Biochemist: The target is a DUF4878 domain-containing protein from Bacillaceae, possibly one domain of it, and the binder is a nanobody. Both are numbered sequentially along the chains shown, so the nanobody numbers follow no antibody scheme.
Target sequence: MAILCVLAAWFVHSISKSEQEQVIDKFYKSEQEGDFGSSWNLFHSSMKDRFSKNAYVTERSHIYMGHFGVQTFDYEIGNMKKIDDWQNPGTSQKETVYQTEVKLLFKSKFGTFSILQKVYVVKEKEKWVVLWEYENR
Starting nanobody sequence: QVQLVESGGGLVQAGGSLRLSCAASRSTSSILIMGWYRQAPGKQRELVADINDGGITDYADSVKGRFTIARDNAKNTAYLQMNSLKPEDTAVYYCNAVDTRRNLLSLWGQGTQVTVSS
Where does the nanobody sit?

Structural biologist: On a mixed surface. One side is helical, running from the target's Glu59 to Phe68 with Arg50 nearby. The other is made of strands and a loop, including Lys109, Phe110, Phe113, Ile115, Gln117, Lys118 and Trp132. That gives greasy and aromatic patches broken up by charges and histidines. Every effect we discuss is read from how a structure prediction model scores the interface. The structures are computed too, and nothing here is measured.

Biochemist: Then let's compare each design with the best design so far, beginning with the starting one. I'm planning to introduce p.Ser106Leu, late in CDR3. What happens to binding?

Structural biologist: Binding is predicted to stay put, so the starting design remains the best. Ser106 hydrogen-bonds to the target's Glu59 through both backbone and side chain. Leu106 gives those bonds up and packs against Glu59, His62 and Ile63 instead. Greasy contact probably makes up for the lost polar ones.

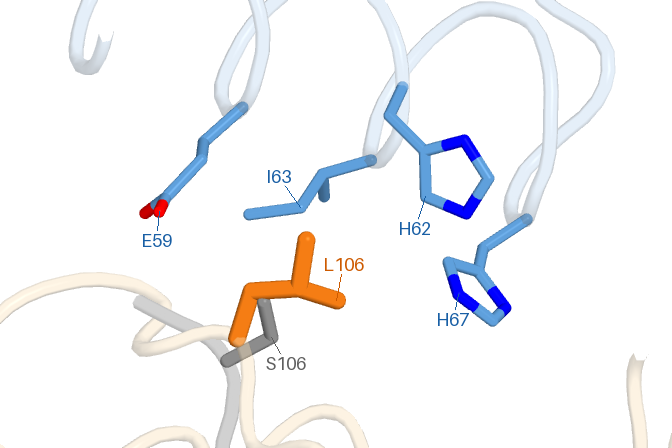
Close-up of p.Ser106Leu with the old side chain in gray, the new one in orange and the target's Glu59, His62, Ile63 and His67 in blue. Here and below, any dashes link polar atoms that lie close in one sampled model; the text counts only contacts that most of the models share.

Biochemist: Answer with up, down, or flat: how does the p.Val98Glu variant, also in CDR3, affect binding?

Structural biologist: Down, by prediction, and the mutation is dropped. Val98 packs against the target's Ile63 and His67. Glu98 still touches both, but the binder's Asp50 loses its hydrogen bond to His67, while Tyr37 gains one there. A likely reason is that a charged side chain suits the greasy Ile63 poorly.

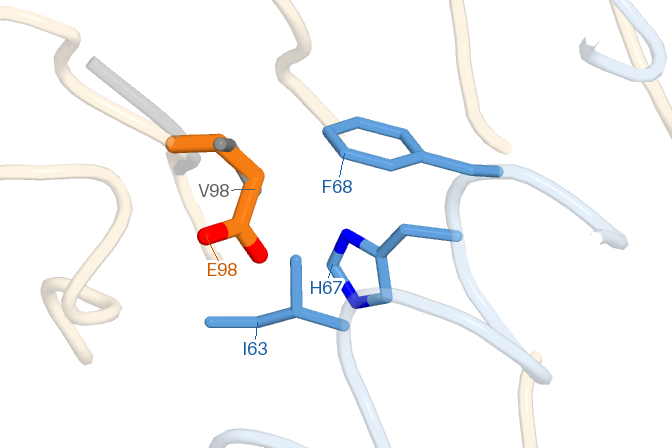
Close-up of p.Val98Glu beside the target's Ile63, His67 and Phe68.

Biochemist: If p.Ile33Leu in CDR1 went into the binder together with p.Asn103Val and p.Ser106Asn in CDR3, would the complex with the target be more or less stable?

Structural biologist: Less stable, the model predicts, so none of the three is kept. Leu33 holds on to the target's His67 and Phe110 but loses Phe68. Asn103 starts with backbone hydrogen bonds to Arg60 and Gln117 and packs on Gln117 and Trp132; Val103 keeps only Trp132. Asn106 bonds to Glu59, His62 and His67, so that position gains polar contacts. The lost bonds at 103 may weigh most, but this design can't separate the three mutations.

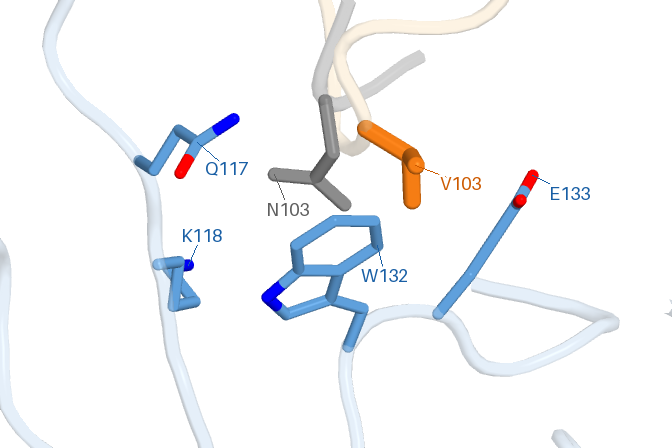
Close-up of p.Asn103Val, from the triple mutant, with the target's Gln117, Lys118, Trp132 and Glu133.

Biochemist: I'm planning to introduce p.Asp58Thr in CDR2. What happens to binding?

Structural biologist: It is expected to hold steady, and the best design so far doesn't change. Asp58 forms a salt bridge with the target's Lys109. Thr58 replaces it with a hydrogen bond to the same lysine and also packs on Phe110. The new contacts plausibly offset the lost charge pair.

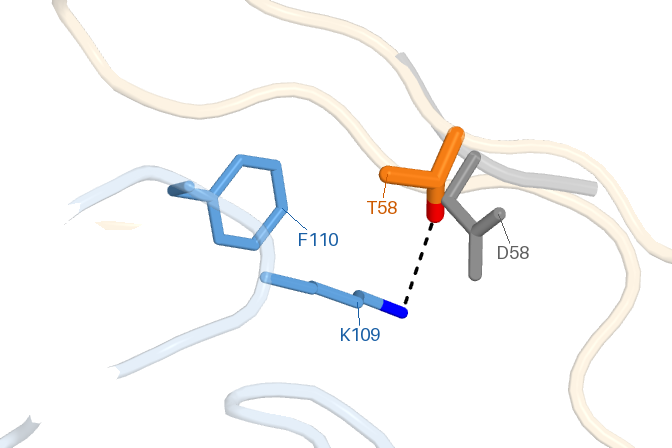
Close-up of p.Asp58Thr with the target's Lys109 and Phe110.

Biochemist: Up, down, or flat: how does p.Leu32Ile, in CDR1, affect binding?

Structural biologist: Up, by prediction, and this becomes the best design so far. Leu32 packs on the target's Phe68 and Phe113, while Ile32 keeps only Phe113. Elsewhere, Asn103's side chain gains a hydrogen bond to the backbone of Lys118, and the binder's Leu104 moves from Phe68, Phe106 and Ile115 to Phe51 and Tyr56. The two side chains are equally greasy and differ only in shape, so the contacts at 32 don't explain the gain. The resettled CDR3 might.

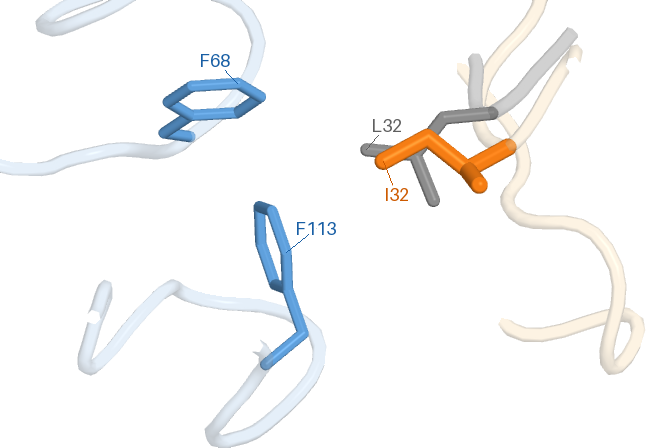
Close-up of p.Leu32Ile with the target's Phe68 and Phe113.

Biochemist: With Ile32 in place, if p.Asn103Val went in alone, would the complex be more or less stable?

Structural biologist: Less stable, according to the prediction, so Asn103 stays. It now has backbone hydrogen bonds to the target's Arg60 and Gln117, a side-chain bond to the backbone of Lys118, and packing on Gln117 and Trp132. Val103 retains only Trp132. Valine's side chain cannot hydrogen-bond, which probably accounts for part of the loss.

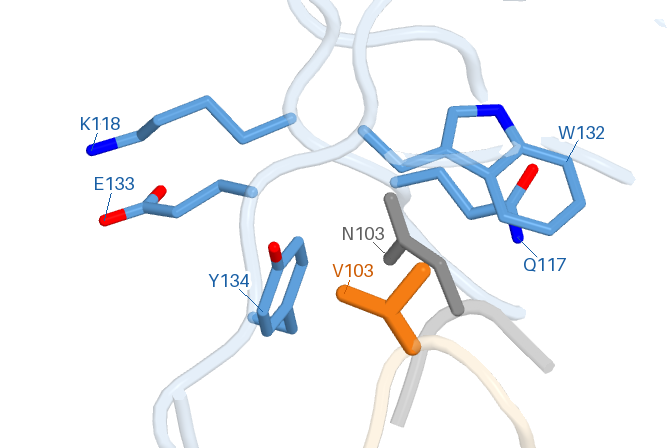
Close-up of p.Asn103Val as a single mutation, with the target's Gln117, Lys118, Trp132, Glu133 and Tyr134.

Biochemist: I'm planning to introduce p.Leu105Gly in CDR3. What happens to binding?

Structural biologist: It is predicted to decrease sharply, and the mutation is rejected. Leu105 packs on the target's Ile63, Phe68 and Ile115, whereas Gly105 just grazes Ile63. The binder's Asp50 also loses its hydrogen bond to His67. Glycine makes a backbone more flexible, so a looser CDR3 may be part of the cost.

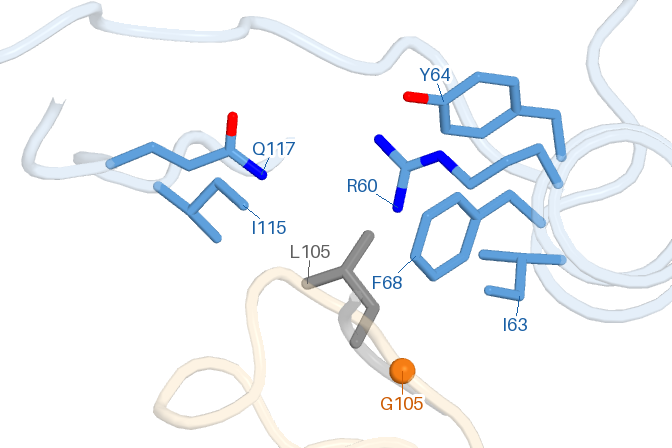
Close-up of p.Leu105Gly with the target's Arg60, Ile63, Tyr64, Phe68, Ile115 and Gln117.

Biochemist: Up, down, or flat: what does p.Asp58Glu in CDR2 do to binding?

Structural biologist: Down, the prediction says, so Asp58 remains. Glu58 keeps the salt bridge to the target's Lys109 but no longer packs on Phe110. The charge is the same, so the extra length is the likelier problem.

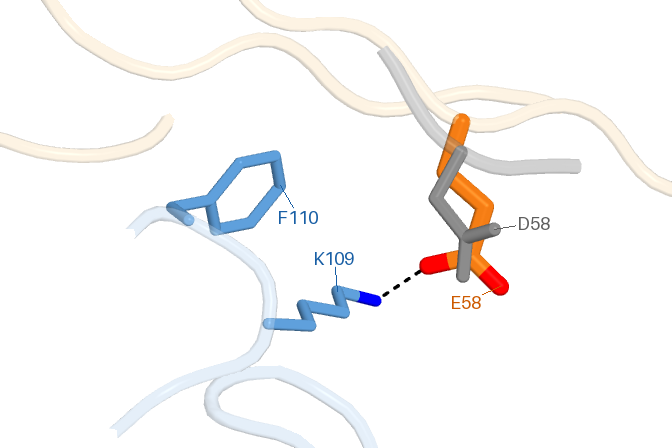
Close-up of p.Asp58Glu with the target's Lys109 and Phe110.

Biochemist: If p.Leu104Gly went into CDR3, would the complex be more or less stable?

Structural biologist: Less stable, by prediction, and Leu104 is retained. It packs on the target's Phe51, Tyr56 and Trp132, with a backbone hydrogen bond to Arg60. Gly104 makes only marginal contact with Arg60, Ile63 and Gln117. The neighboring Leu105 shifts onto Phe51 and Trp132 but leaves Ile63 and Phe68. The simplest reading is that an aromatic patch loses its greasy partner.

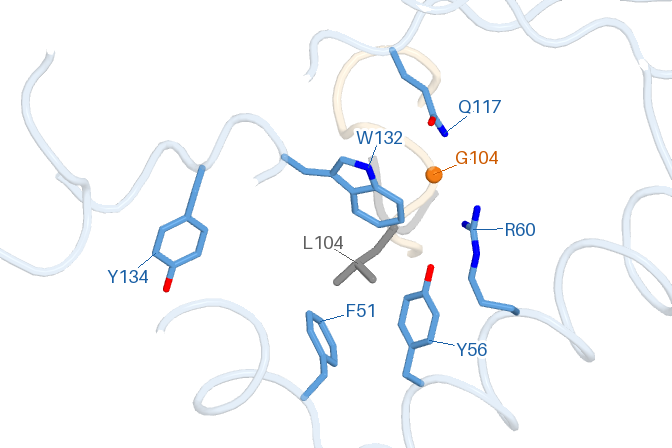
Close-up of p.Leu104Gly with the target's Phe51, Tyr56, Arg60, Gln117, Trp132 and Tyr134.

Biochemist: Back to 103. I'm planning to introduce p.Asn103Leu. What happens to binding?

Structural biologist: A large decrease is predicted, so the mutation goes no further. Leu103 packs on the target's Phe51 and Trp132 and keeps the backbone bond to Arg60. It loses the contacts with Gln117 and the side-chain bond to Lys118's backbone. Added greasy contact apparently can't replace asparagine's polar group.

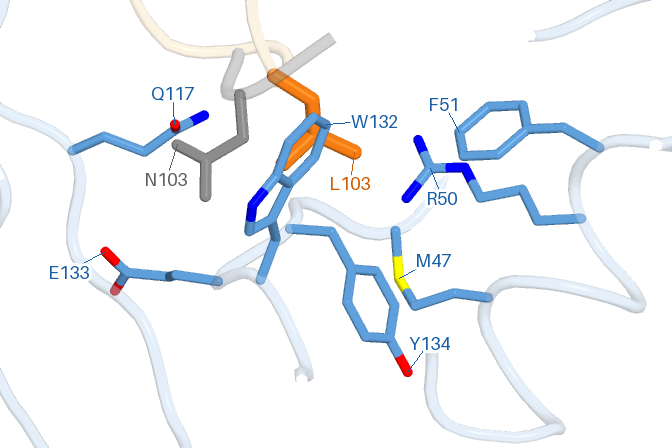
Close-up of p.Asn103Leu with the target's Met47, Arg50, Phe51, Gln117, Trp132, Glu133 and Tyr134.

Biochemist: And p.Asn103Asp, which is polar and close in size: up, down, or flat?

Structural biologist: Down again, as modelled, and Asn103 stays. Asp103 forms salt bridges with the target's Arg50 and Arg137 and still packs on Trp132. It loses the hydrogen bonds to Arg60, Gln117 and Lys118. The new charge pairs don't seem to repay those bonds.

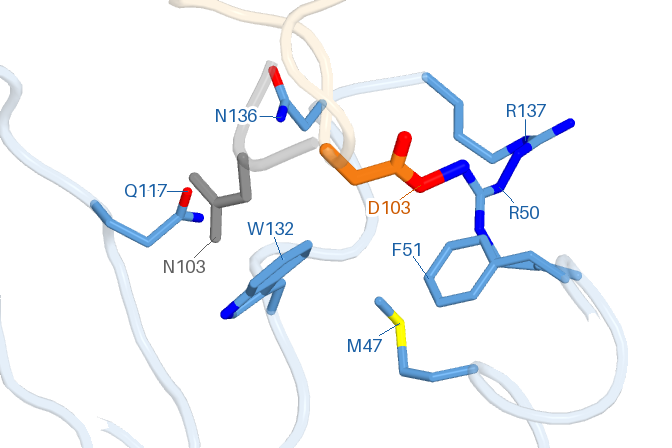
Close-up of p.Asn103Asp with the target's Met47, Arg50, Phe51, Gln117, Trp132, Asn136 and Arg137.

Biochemist: If p.Ile56Gln went into CDR2, would the complex be more or less stable?

Structural biologist: More stable, the model predicts, so Gln56 joins Ile32 in the best design so far. Ile56 packs on the target's Phe110, and so does Gln56. With the same contact before and after, the gain has no clear explanation.

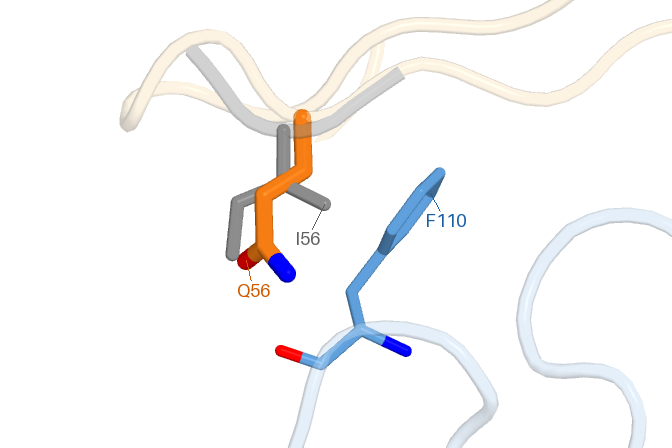
Close-up of p.Ile56Gln with the target's Phe110.

Biochemist: I'm planning to introduce p.Thr57Ala, right next door. What happens to binding?

Structural biologist: No real change is predicted, and Thr57 is left as it is. Threonine and alanine alike only skim the target's Phe110. A side chain with so little contact probably has little to lose.

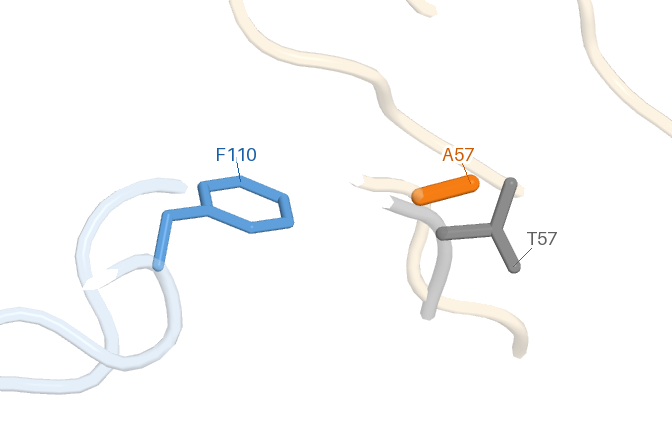
Close-up of p.Thr57Ala with the target's Phe110.

Biochemist: Now three together: p.Ile33Val in CDR1, with p.Leu105Asn and p.Ser106Leu in CDR3. Up, down, or flat?

Structural biologist: Up, by prediction, and all three carry forward. Val33 keeps the target's His67 and Phe110 but gives up Phe68. Asn105 drops the packing on Phe68 and Ile115, leaving a faint touch on Ile63. Leu106 trades a hydrogen bond to Glu59 for packing on Glu59, His62 and Ile63. Broader greasy contact at 106 may help, yet that mutation alone is flat in the starting design. The credit belongs to the trio.

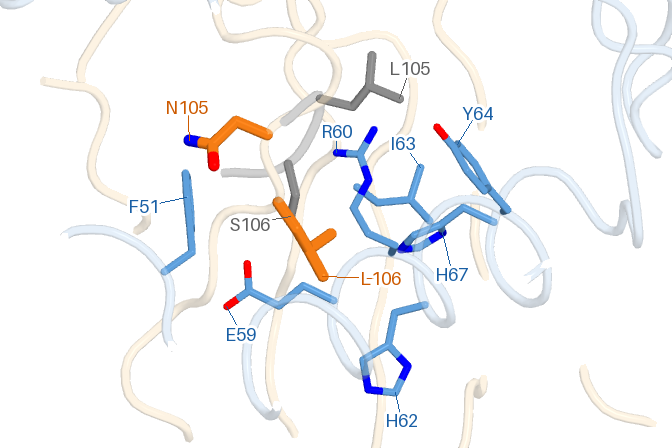
Close-up of p.Ser106Leu and p.Leu105Asn with the target's Phe51, Glu59, Arg60, His62, Ile63, Tyr64 and His67.

Biochemist: If p.Val33Thr in CDR1 went in with p.Asp50Leu and p.Asn52Arg in CDR2, would the complex be more or less stable?

Structural biologist: Far less stable, by prediction, and all three are dropped. Thr33 gains a hydrogen bond to the target's His67 but loses Phe110. Asp50 has a salt bridge with Lys109 and a hydrogen bond to His67; Leu50 has neither, packing on Gly66 and His67. Arg52 packs on Phe113 where Asn52 packs on Phe110. Losing the negative charge near Lys109 is a plausible main cause, though the mutations aren't tested separately.

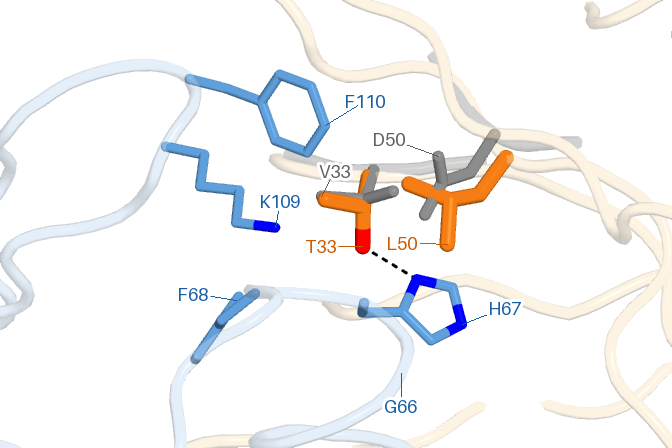
Close-up of p.Asp50Leu and p.Val33Thr with the target's Gly66, His67, Phe68, Lys109 and Phe110.

Biochemist: So which design finishes on top?

Structural biologist: The one carrying p.Leu32Ile, p.Ile33Val, p.Ile56Gln, p.Leu105Asn and p.Ser106Leu. It is predicted to bind far better than the starting design, with a confidently modelled interface.
Final nanobody sequence: QVQLVESGGGLVQAGGSLRLSCAASRSTSSIIVMGWYRQAPGKQRELVADINDGGQTDYADSVKGRFTIARDNAKNTAYLQMNSLKPEDTAVYYCNAVDTRRNLNLLWGQGTQVTVSS

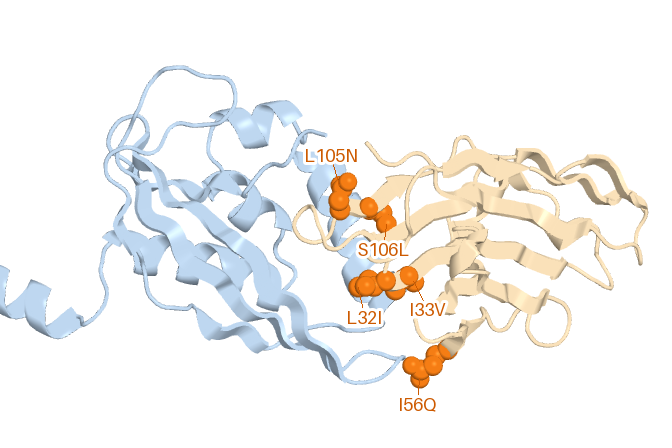
The whole final complex, with the target in pale blue, the binder in pale orange and the side chains that differ from the start as orange spheres.

Biochemist: What does this target want from a binder?

Structural biologist: The predictions favor a polar anchor at 103, flanked by greasy contacts. Asparagine is the best residue tried there: valine, leucine and aspartate all lose, so neither grease nor charge replaces it. At 104, keep leucine against the aromatic and greasy patch, and avoid glycine. At 98, valine suits Ile63 and His67 better than glutamate does.

Near Lys109, position 58 takes aspartate or threonine, but not the longer glutamate. Aspartate at 50 looks worth keeping for Lys109 and His67, though its only replacement comes within a losing trio.

In CDR1, isoleucine beats leucine at 32. Valine at 33 belongs to a winning trio, while leucine and threonine appear only in losing ones, so that preference is tentative. At 56, glutamine beats isoleucine for reasons the contacts don't reveal, and 57 seems to matter little.

Position 105 should not be glycine. Asparagine is accepted there alongside Val33 and Leu106, so heavy packing at 105 isn't essential in that setting. Leucine at 106 is neutral alone and part of a winning combination, so it is a reasonable choice but not a proven source of the gain.